# Heavy-chain variants of an antibody against a YARHG domain

The binder covers a mostly helical surface on a YARHG domain-containing protein from Methylobacterium. Two stretches of the target, far apart in sequence, form this patch, which mixes small, aliphatic and charged residues.

Target sequence: MTDHATIRSAILIGLAAAGALLPFQASAQGCEELWYQRNRIFKEAGYCFRTPRGIRTFGNAGCAYDDERDVPLSVRQRDAVAAIRETERLLGCRP

The binder is an antibody Fv, made of heavy and light variable domains.

Starting sequences: VH: QVELVQSGAEVKKPGESLKISCKGSGYTAIYNLIGWVRQAPGKGLEWMGIIDIGFSAARYSPSFQGQVTISADKSISTAYLQWSSLKASDTAMYYCARIKLLKGMAVFEYWGQGTLVTVSS VL: DIALTQPASVSGSPGQSITISCTGTSSDGGNMDHASWYQQHPGKAPKLMIYEVSKRPSGVSNRFSGSKSGNTASLTISGLQAEDEADYYCSSNGSGDPVFVFGGGTKLTVL

This is the structural model for those sequences.
Amino acid sequence: MTDHATIRSAILIGLAAAGALLPFQASAQGCEELWYQRNRIFKEAGYCFRTPRGIRTFGNAGCAYDDERDVPLSVRQRDAVAAIRETERLLGCRP
Amino acid sequence: QVELVQSGAEVKKPGESLKISCKGSGYTAIYNLIGWVRQAPGKGLEWMGIIDIGFSAARYSPSFQGQVTISADKSISTAYLQWSSLKASDTAMYYCARIKLLKGMAVFEYWGQGTLVTVSS
Amino acid sequence: DIALTQPASVSGSPGQSITISCTGTSSDGGNMDHASWYQQHPGKAPKLMIYEVSKRPSGVSNRFSGSKSGNTASLTISGLQAEDEADYYCSSNGSGDPVFVFGGGTKLTVL
């Protein structure tokens, strides 16, 4: 199983069936929370999501910036994004 | 500043369960990374795993995957290390440490006082 | 599966300088660009002494310095003092698994 929808389904399947859990099962939910919080910062700052996951989760209504590098993040927002990205990397979360 | 206070020493028999704790202060949600480190008597340091308390996101060292459970309760800023069935070889000092995030890596910046776990019949 | 090699022991006299080495291998994923060093006195928790090869946390004496050459990191303690007698561990992040690797430790004796 290789995508987040499948990982979420595996969590639900784990409730229904013994067993074949991925090595990151406990951290998969945490990785989803980290991804969500990082991208919520971008949503609030006007980013236009380009991935199906981003569009499905946050939508693009009223967005202004197509390139993450152009999104006008405050110093606090940039620090938060950087910290979350390093945490995702350290935990082995998928990009 | 940051303080990590661990639960007290434990004396257990093989087969018993155990959950030890690491309570921190001075955390923020973004910087609540805790690592667990084992030190068997007279031996070196071994990394067991890490957890982000704020998101309950854990990663285990391959040597400890499936051997222990790392968990957290962010409402009381506490990380846990848990065994379902202790072995004599689990006798060791267990440290928690606050992780400092760095560009491209992380280090164990602040350490708890340690919890001695003794497992003997 | 431990990939960072340290000498088991080193010794020196007060006032001397000593160096503790820590060597990784290419097969272990170790990257000494991010080496760190920990001091542990008997019965006490480890203390971070050096990070990112050569940086000192606040409160760590400038007698402690770090460097690297190739895949070997070095901790140097100048002006050796009795209280420097302790175990010293290097650590690094691998590029894969495990995320953290500790060396086996070096016992420093001050004679």
């Amino acid at each position: 199983m290789t995508d987040h929808a499948t990982i979420r389904s595996a969590i639900l399947i784990g409730l229904a069936a013994a067993g074949a859990l991925l090595p990151f099962q406990a951290s998969a939910q945490g990785c989803e929370e980290l991804w969500y919080q990082r991208n919520r910062i971008f949503k609030e700052a006007g980013y236009c999501f380009r991935t199906p996951r981003g569009i499905r989760t946050f939508g693009n209504a009223g967005c202004a910036y197509d390139d993450e590098r152009d999104v006008p993040l405050s110093v606090r927002q940039r620090d938060a994004v950087a910290a979350i990205r390093e945490t995702e990397r350290l935990l082995g979360c998928r990009p | 500043q940051v303080e990590l206070v661990q639960s007290g020493a434990e004396v257990k028999k093989p087969g018993e369960s155990l959950k030890i704790s690491c309570k921190g202060s001075g955390y923020t949600a973004i910087y609540n990374l805790i690592g667990w480190v084992r030190q068997a008597p007279g031996k070196g340091l071994e990394w067991m795993g890490i957890i982000d308390i704020g998101f309950s996101a854990a990663r285990y060292s391959p040597s400890f995957q499936g051997q222990v459970t790392i968990s957290a309760d962010k409402s009381i800023s506490t990380a846990y290390l848990q065994w379902s069935s202790l072995k004599a070889s689990d006798t060791a000092m267990y440290y928690c440490a606050r992780i400092k995030l760095l560009k491209g890596m992380a280090v164990f910046e602040y350490w708890g006082q340690g919890t001695l776990v003794t497992v003997s019949s | 599966d431990i990939a960072l090699t340290q000498p088991a022991s080193v010794s020196g006299s007060p006032g001397q300088s000593i160096t503790i080495s820590c060597t990784g291998t290419s097969s272990d994923g170790g990257n000494m660009d991010h080496a760190s060093w920990y001091q542990q006195h008997p019965g006490k928790a480890p203390k971070l002494m050096i990070y990112e090869v050569s940086k000192r946390p606040s409160g760590v004496s400038n007698r402690f310095s770090g460097s690297k050459s190739g895949n070997t990191a070095s901790l140097t303690i100048s002006g050796l003092q009795a209280e420097d007698e302790a175990d010293y561990y290097c650590s690094s992040n691998g590029s894969g698994d495990p995320v953290f690797v500790f060396g086996g430790g070096t016992k420093l004796t001050v004679l």

Structures and outcomes here are all predicted, and none rests on a measurement. Numbering is sequential along each chain and follows no antibody scheme. Each variant is made from, and compared with, the working design, meaning the best so far. At first this is the starting Fv, which has no reliable placement on the target.

## 1. Heavy methionine 105 to glutamate

Heavy Met105 lies in CDR-H3, the third heavy-chain binding loop, and has no assignable contacts. Here is what glutamate does to this binder: it leaves predicted affinity about unchanged. The placement remains uncertain, so the structure offers no explanation. Methionine stays for now.

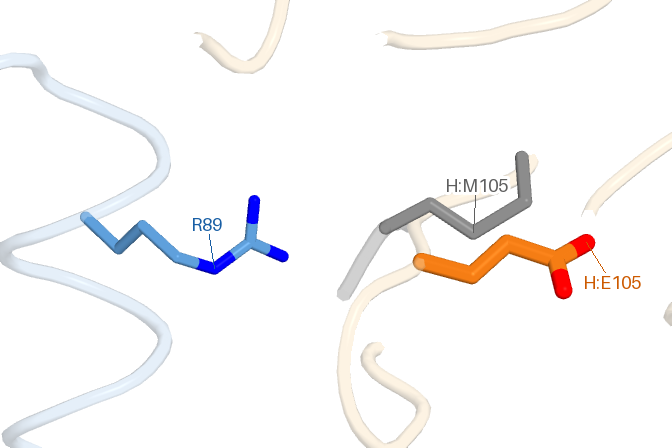
Heavy methionine 105 to glutamate, with the old side chain in gray, the new one in orange and target Arg89 in blue. These views use one predicted model apiece and draw its polar contacts as dashes; a bond that most other predictions lack is treated as absent in the text.

## 2. Heavy methionine 105 to glycine

This mutation removes the side chain of the same heavy Met105, whose partners are unknown. Modelled against the target, the variant shows a gain in affinity and becomes the working design. The binder now has a credible placement, with heavy Gly105 just brushing target Glu86 and Arg89. Since glycine adds so little contact, the likely benefit is room or backbone freedom that neither methionine nor glutamate allows.

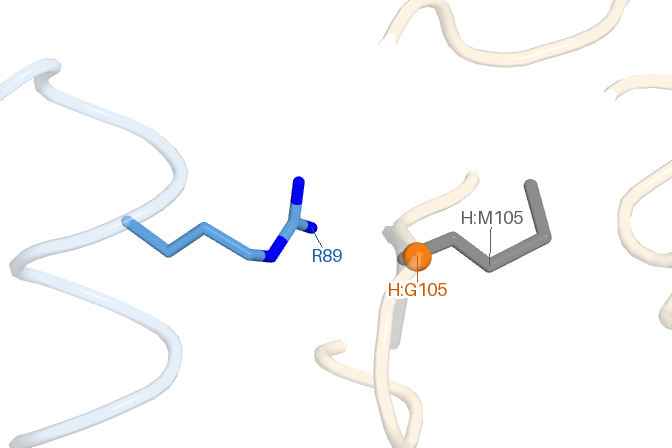
Heavy methionine 105 to glycine beside target Arg89, with the old binder laid onto the new pose.

## 3. Heavy lysine 103 to arginine

Heavy Lys103, in CDR-H3, grazes target Glu86. The predicted outcome of arginine for engagement of the target is essentially no change. Arginine also only grazes that glutamate, while elsewhere heavy Tyr31 picks up contact with target Ile84. Neither positive side chain forms a close charge pair, which may explain the tie. Lysine is retained.

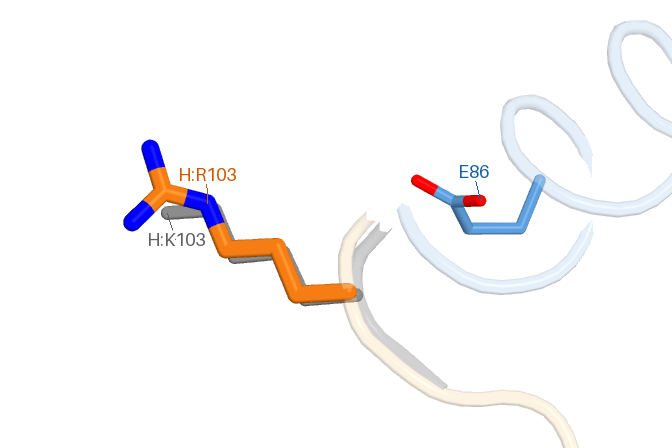
Heavy lysine 103 to arginine, shown with target Glu86.

## 4. Heavy arginine 59 to glutamine

In CDR-H2, heavy Arg59 hydrogen-bonds to the backbone of target Leu90 and rests against target Leu91. For the glutamine variant, we expect binding to be weaker than the working design's. The binder can no longer be placed reliably. Glutamine can donate hydrogen bonds too, but may be too short to reach that backbone while covering the neighbouring leucine. Arginine stays.

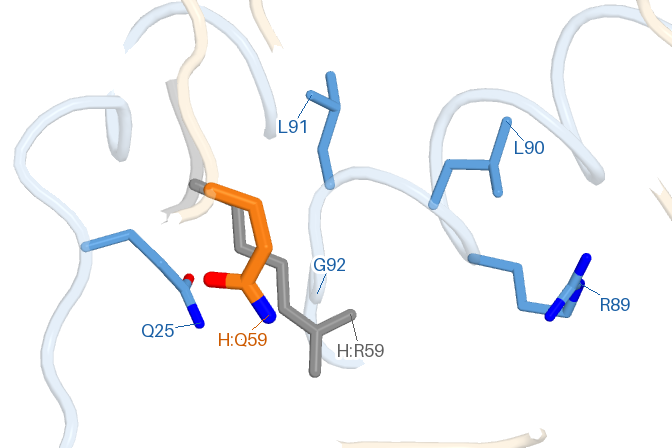
Heavy arginine 59 to glutamine, with target residues including Arg89, Leu90 and Leu91.

## 5. Heavy leucine 101 to asparagine

Heavy Leu101, in CDR-H3, lies against target Ala83 and Glu86. Per the model, binding with asparagine moves downward relative to the working design, and the mutation is dropped. No dependable arrangement of the complex emerges. Asparagine is close to leucine in size, but its polar amide is probably a poor substitute for hydrocarbon against the target alanine's methyl group.

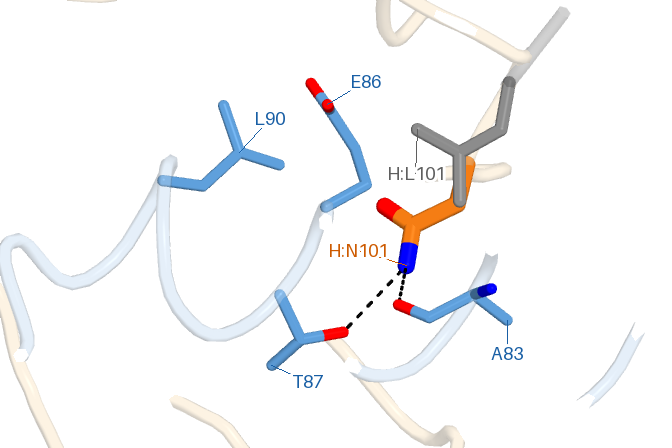
Heavy leucine 101 to asparagine, with target Ala83, Glu86, Thr87 and Leu90.

## 6. Heavy leucine 101 to tyrosine

Heavy Leu101, in contact with target Ala83 and Glu86, now gives way to an aromatic residue. With tyrosine in place, predicted binding falls. The docking is again unresolved. Taken with the asparagine result, this suggests that the site prefers a moderately sized aliphatic group to either an amide or a long, rigid ring. Leucine remains.

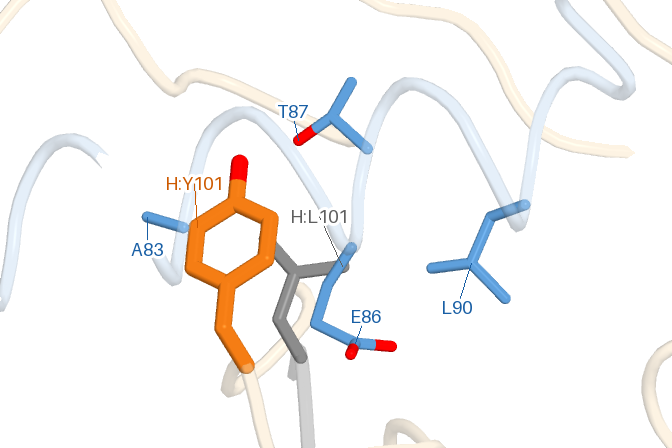
Heavy leucine 101 to tyrosine, with target Ala83, Glu86, Thr87 and Leu90.

## 7. Heavy alanine 57 to glutamate

Heavy Ala57, in CDR-H2, sits against target Gly30. What glutamate does to this binder is lower its predicted affinity. The new contacts cannot be read with confidence. A glycine in a helix lets a partner approach the backbone closely, so there may be little space for a longer, charged side chain. Alanine is kept.

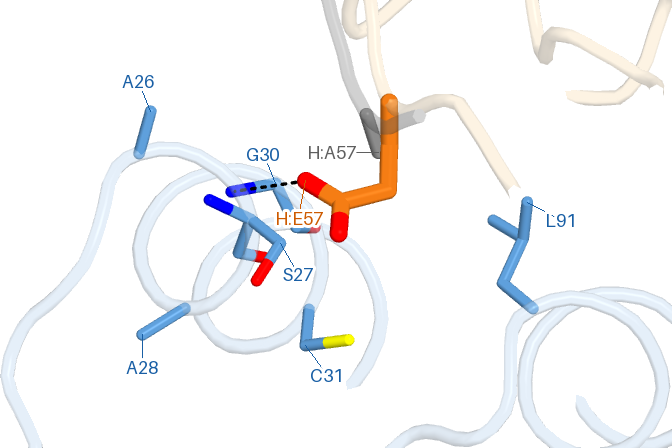
Heavy alanine 57 to glutamate, with target residues including Ser27, Gly30 and Cys31.

## 8. Heavy isoleucine 99 to lysine

Heavy Ile99, at the start of CDR-H3, makes only glancing contact with target Leu90. The lysine variant, modelled against the target, shows a large loss in affinity and is set aside. It has no trustworthy placement, and so light an original contact does not explain so large an effect. Isoleucine may support the loop's shape, or lysine may bring an unpaired charge into nonpolar surroundings.

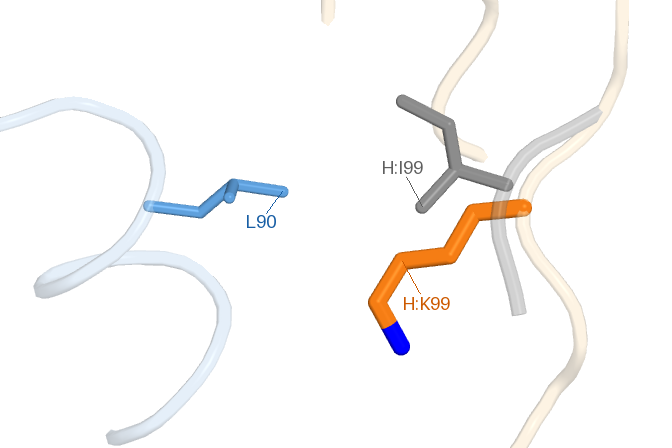
Heavy isoleucine 99 to lysine near target Leu90, with the variant laid onto the earlier design's pose.

## 9. Heavy alanine 57 to tyrosine

This mutation puts an aromatic ring where heavy Ala57 meets target Gly30. The computed outcome for engagement of the target is a loss. The binder's position becomes uncertain. Glutamate and tyrosine differ greatly in chemistry but both are much larger than alanine, making crowding the simplest shared explanation. The working design keeps alanine.

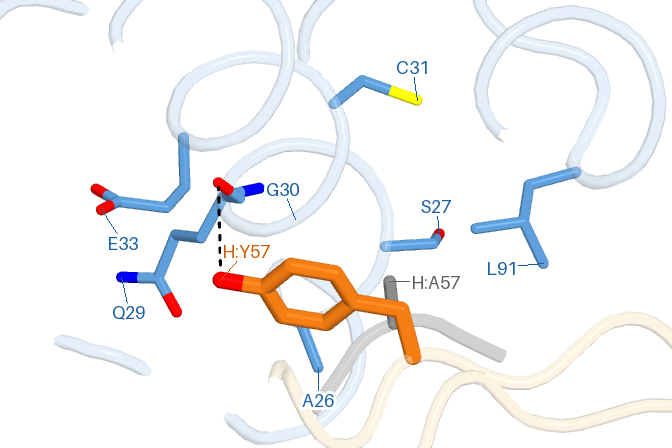
Heavy alanine 57 to tyrosine, with target residues including Gln29, Gly30 and Glu33.

## 10. Heavy glycine 104 to tyrosine

Heavy Gly104, in CDR-H3, uses its backbone to hydrogen-bond with target Glu86 and Arg89. For the tyrosine variant, we expect weaker binding than the working design offers. The complex has no well-defined geometry. A bulky ring may keep the loop's backbone from settling against these charged residues. Glycine stays.

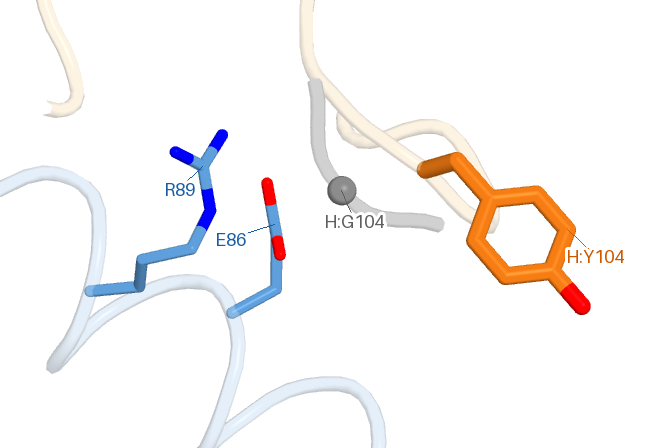
Heavy glycine 104 to tyrosine, shown with target Glu86 and Arg89.

## 11. Heavy glycine 104 to lysine

Heavy Gly104, with its backbone bonds to target Glu86 and Arg89, is next replaced by lysine. Per the model, binding moves neither clearly up nor down. Heavy Lys104 only skims target Glu86, but the backbone of heavy Gly105 now hydrogen-bonds to that residue. The loop seems able to accommodate a flexible side chain by shifting a bond to its neighbour. The mutation is not carried forward.

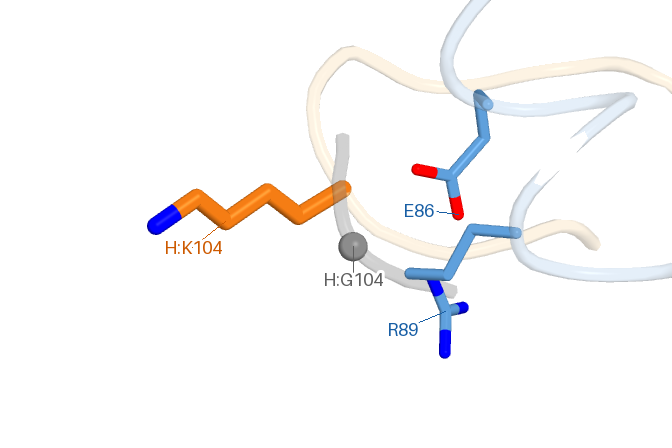
Heavy glycine 104 to lysine, shown with target Glu86 and Arg89.

## 12. Heavy tyrosine 31 to isoleucine

Heavy Tyr31, in CDR-H1, leans on target Ala83. With isoleucine in place, predicted binding rises, and this variant becomes the working design. Heavy Ile31 meets target Ala83, Ile84 and Thr87, which span adjacent turns of one helix. Its compact, branched shape probably fits that surface better than a flat ring does.

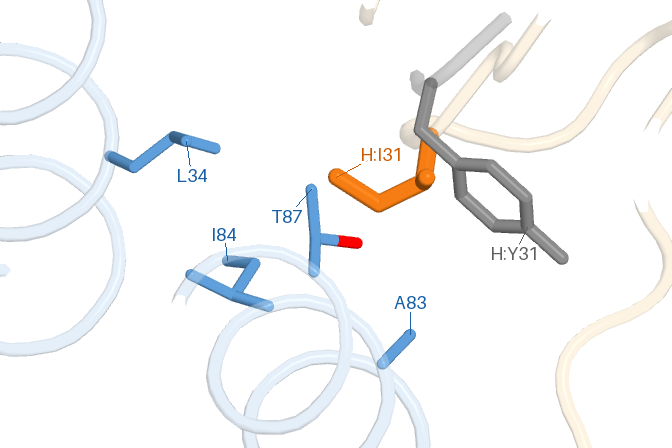
Heavy tyrosine 31 to isoleucine, with target Leu34, Ala83, Ile84 and Thr87.

## 13. Heavy alanine 58 to valine

Heavy Ala58, in CDR-H2, hydrogen-bonds through its backbone to target Ser27. Valine keeps this binder's predicted affinity about where it is. The bond persists, as is plausible for an interaction that needs no side chain. Elsewhere, heavy Ile30 reaches target Ala80, and heavy Tyr60 and Gln65 reach target Pro23, yet these additions bring no evident benefit. Alanine is retained.

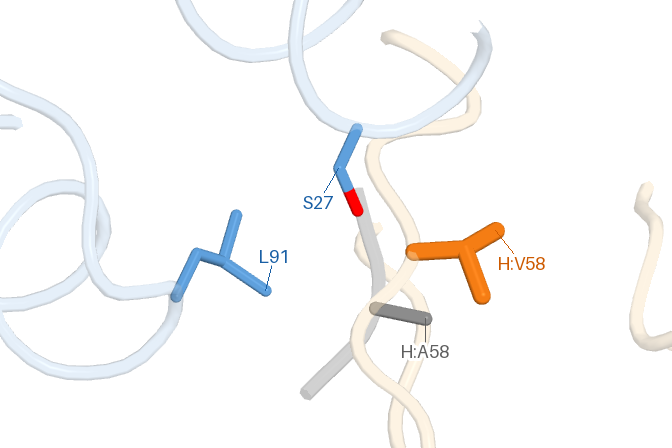
Heavy alanine 58 to valine, with target Ser27 and Leu91.

## 14. Heavy aspartate 52 to leucine

Heavy Asp52, in CDR-H2, is in marginal contact with target Leu34, Thr87 and Leu91. Assessed against the target, the leucine variant shows no real change in computed affinity. Leucine packs against all of these residues, but heavy Phe55 loses target Gln37, and heavy Gly104 loses its backbone bond to target Arg89. Better local chemistry may be offset by bulk that disturbs other contacts. The working design is unchanged.

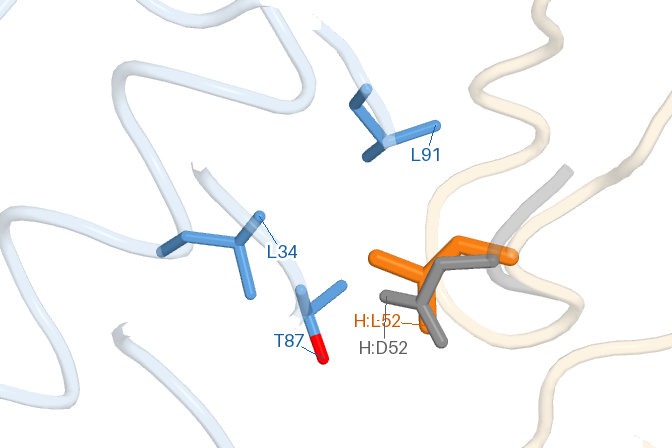
Heavy aspartate 52 to leucine, with target Leu34, Thr87 and Leu91.

## 15. Heavy aspartate 52 to alanine

Heavy Asp52, at the edge of target Leu34, Thr87 and Leu91, is now trimmed to alanine. The predicted outcome for engagement is an improvement, and the mutation joins the working design. Heavy Ala52 only brushes target Thr87 and Leu91. Heavy Ile30 gains packing against target Asp79, Ala80 and Ala83, while heavy Ile31 loses target Ile84 and heavy Phe55 loses target Gln37. The likely advantage is removing a charge from a largely nonpolar patch without adding leucine's bulk.

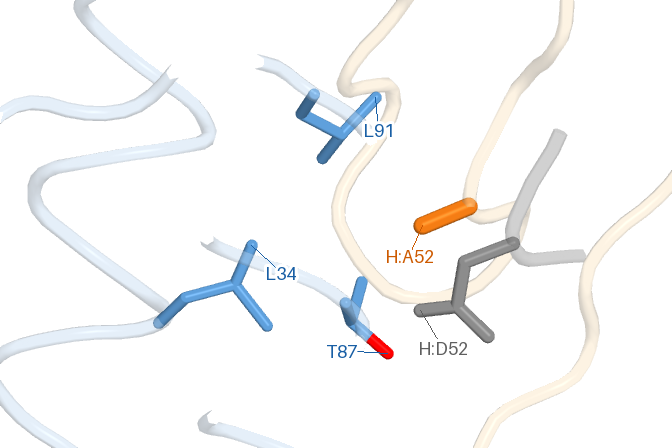
Heavy aspartate 52 to alanine, with target Leu34, Thr87 and Leu91.

## 16. Heavy isoleucine 30 to tyrosine

Heavy Ile30, in CDR-H1, covers target Asp79, Ala80 and Ala83. For the tyrosine variant, we expect binding on par with the working design's. The ring keeps both alanines and exchanges target Asp79 for Ile84, apparently an even trade along the helix. Isoleucine stays.

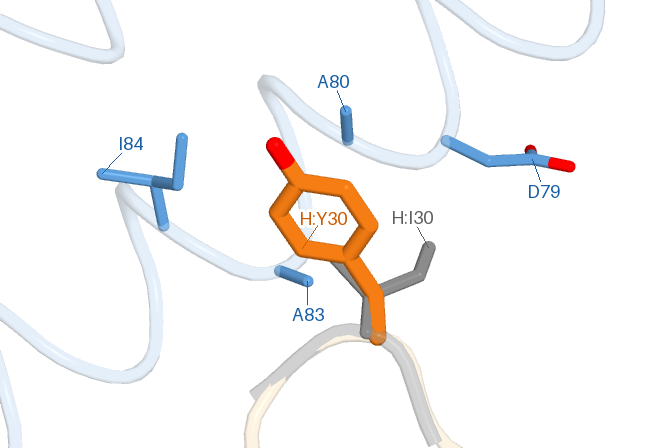
Heavy isoleucine 30 to tyrosine, with target Asp79, Ala80, Ala83 and Ile84.

## 17. Heavy leucine 33 to methionine

Heavy Leu33, in CDR-H1, rests on target Thr87. Per the model, binding with methionine holds roughly steady relative to the working design. Methionine keeps that contact and extends to target Leu90 and Leu91. The cost of ordering a more flexible side chain may cancel the added packing. Leucine is kept.

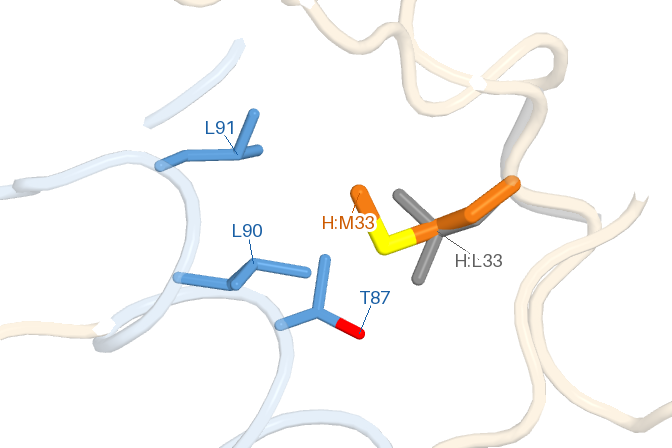
Heavy leucine 33 to methionine, with target Thr87, Leu90 and Leu91.

## The resulting design

The best design is variant 15, which carries heavy methionine 105 to glycine, tyrosine 31 to isoleucine and aspartate 52 to alanine, with the light chain unchanged. It is predicted to bind far better than the start, and confidence in its modelled interface is moderate.

Final sequences: VH: QVELVQSGAEVKKPGESLKISCKGSGYTAIINLIGWVRQAPGKGLEWMGIIAIGFSAARYSPSFQGQVTISADKSISTAYLQWSSLKASDTAMYYCARIKLLKGGAVFEYWGQGTLVTVSS VL: DIALTQPASVSGSPGQSITISCTGTSSDGGNMDHASWYQQHPGKAPKLMIYEVSKRPSGVSNRFSGSKSGNTASLTISGLQAEDEADYYCSSNGSGDPVFVFGGGTKLTVL

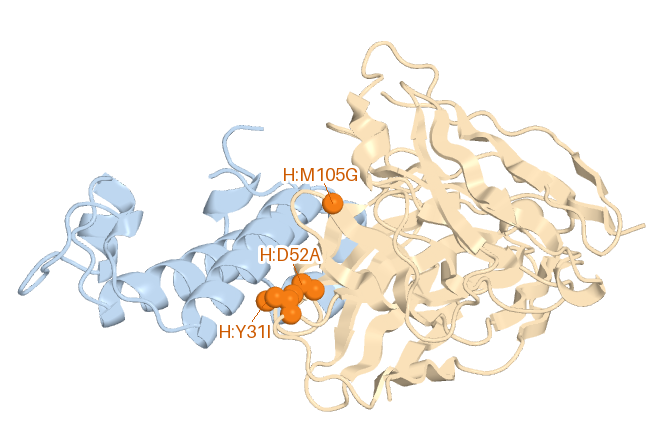
The whole final complex, with the target in pale blue, the binder in pale orange and the side chains that differ from the start as orange spheres.

## What this target wants from a binder

The predictions favor aliphatic side chains along the target helix running from Asp79 to Leu91. Heavy Ile30, Ile31, Leu33 and Leu101 cover it as far as target Thr87, while heavy Ile50 and Ala106 meet target Leu90. Heavy Phe55 and Ala57 cover the other helical stretch, at target Gly30, Glu33 and Leu34. Heavy positions 50, 55 and 106 are never varied, so their preferences remain open.

Around this packing, the predictions favor hydrogen bonds from heavy Arg59 to the target backbone, and between the backbone near heavy Gly104 and target Glu86 and Arg89. They also favor small residues where the partners approach: alanine at heavy 52 and 57, and glycine at heavy 105. Heavy positions 30, 33, 58 and 103 each tolerate the one alternative tried.

The modelled results argue against large side chains at heavy 57, glutamine at heavy 59, asparagine or tyrosine at heavy 101, tyrosine at heavy 31 or 104, and above all lysine at heavy 99. Extra contacts alone often leave predicted affinity level, and this surface appears to reward compact side chains that let the loops fit closely.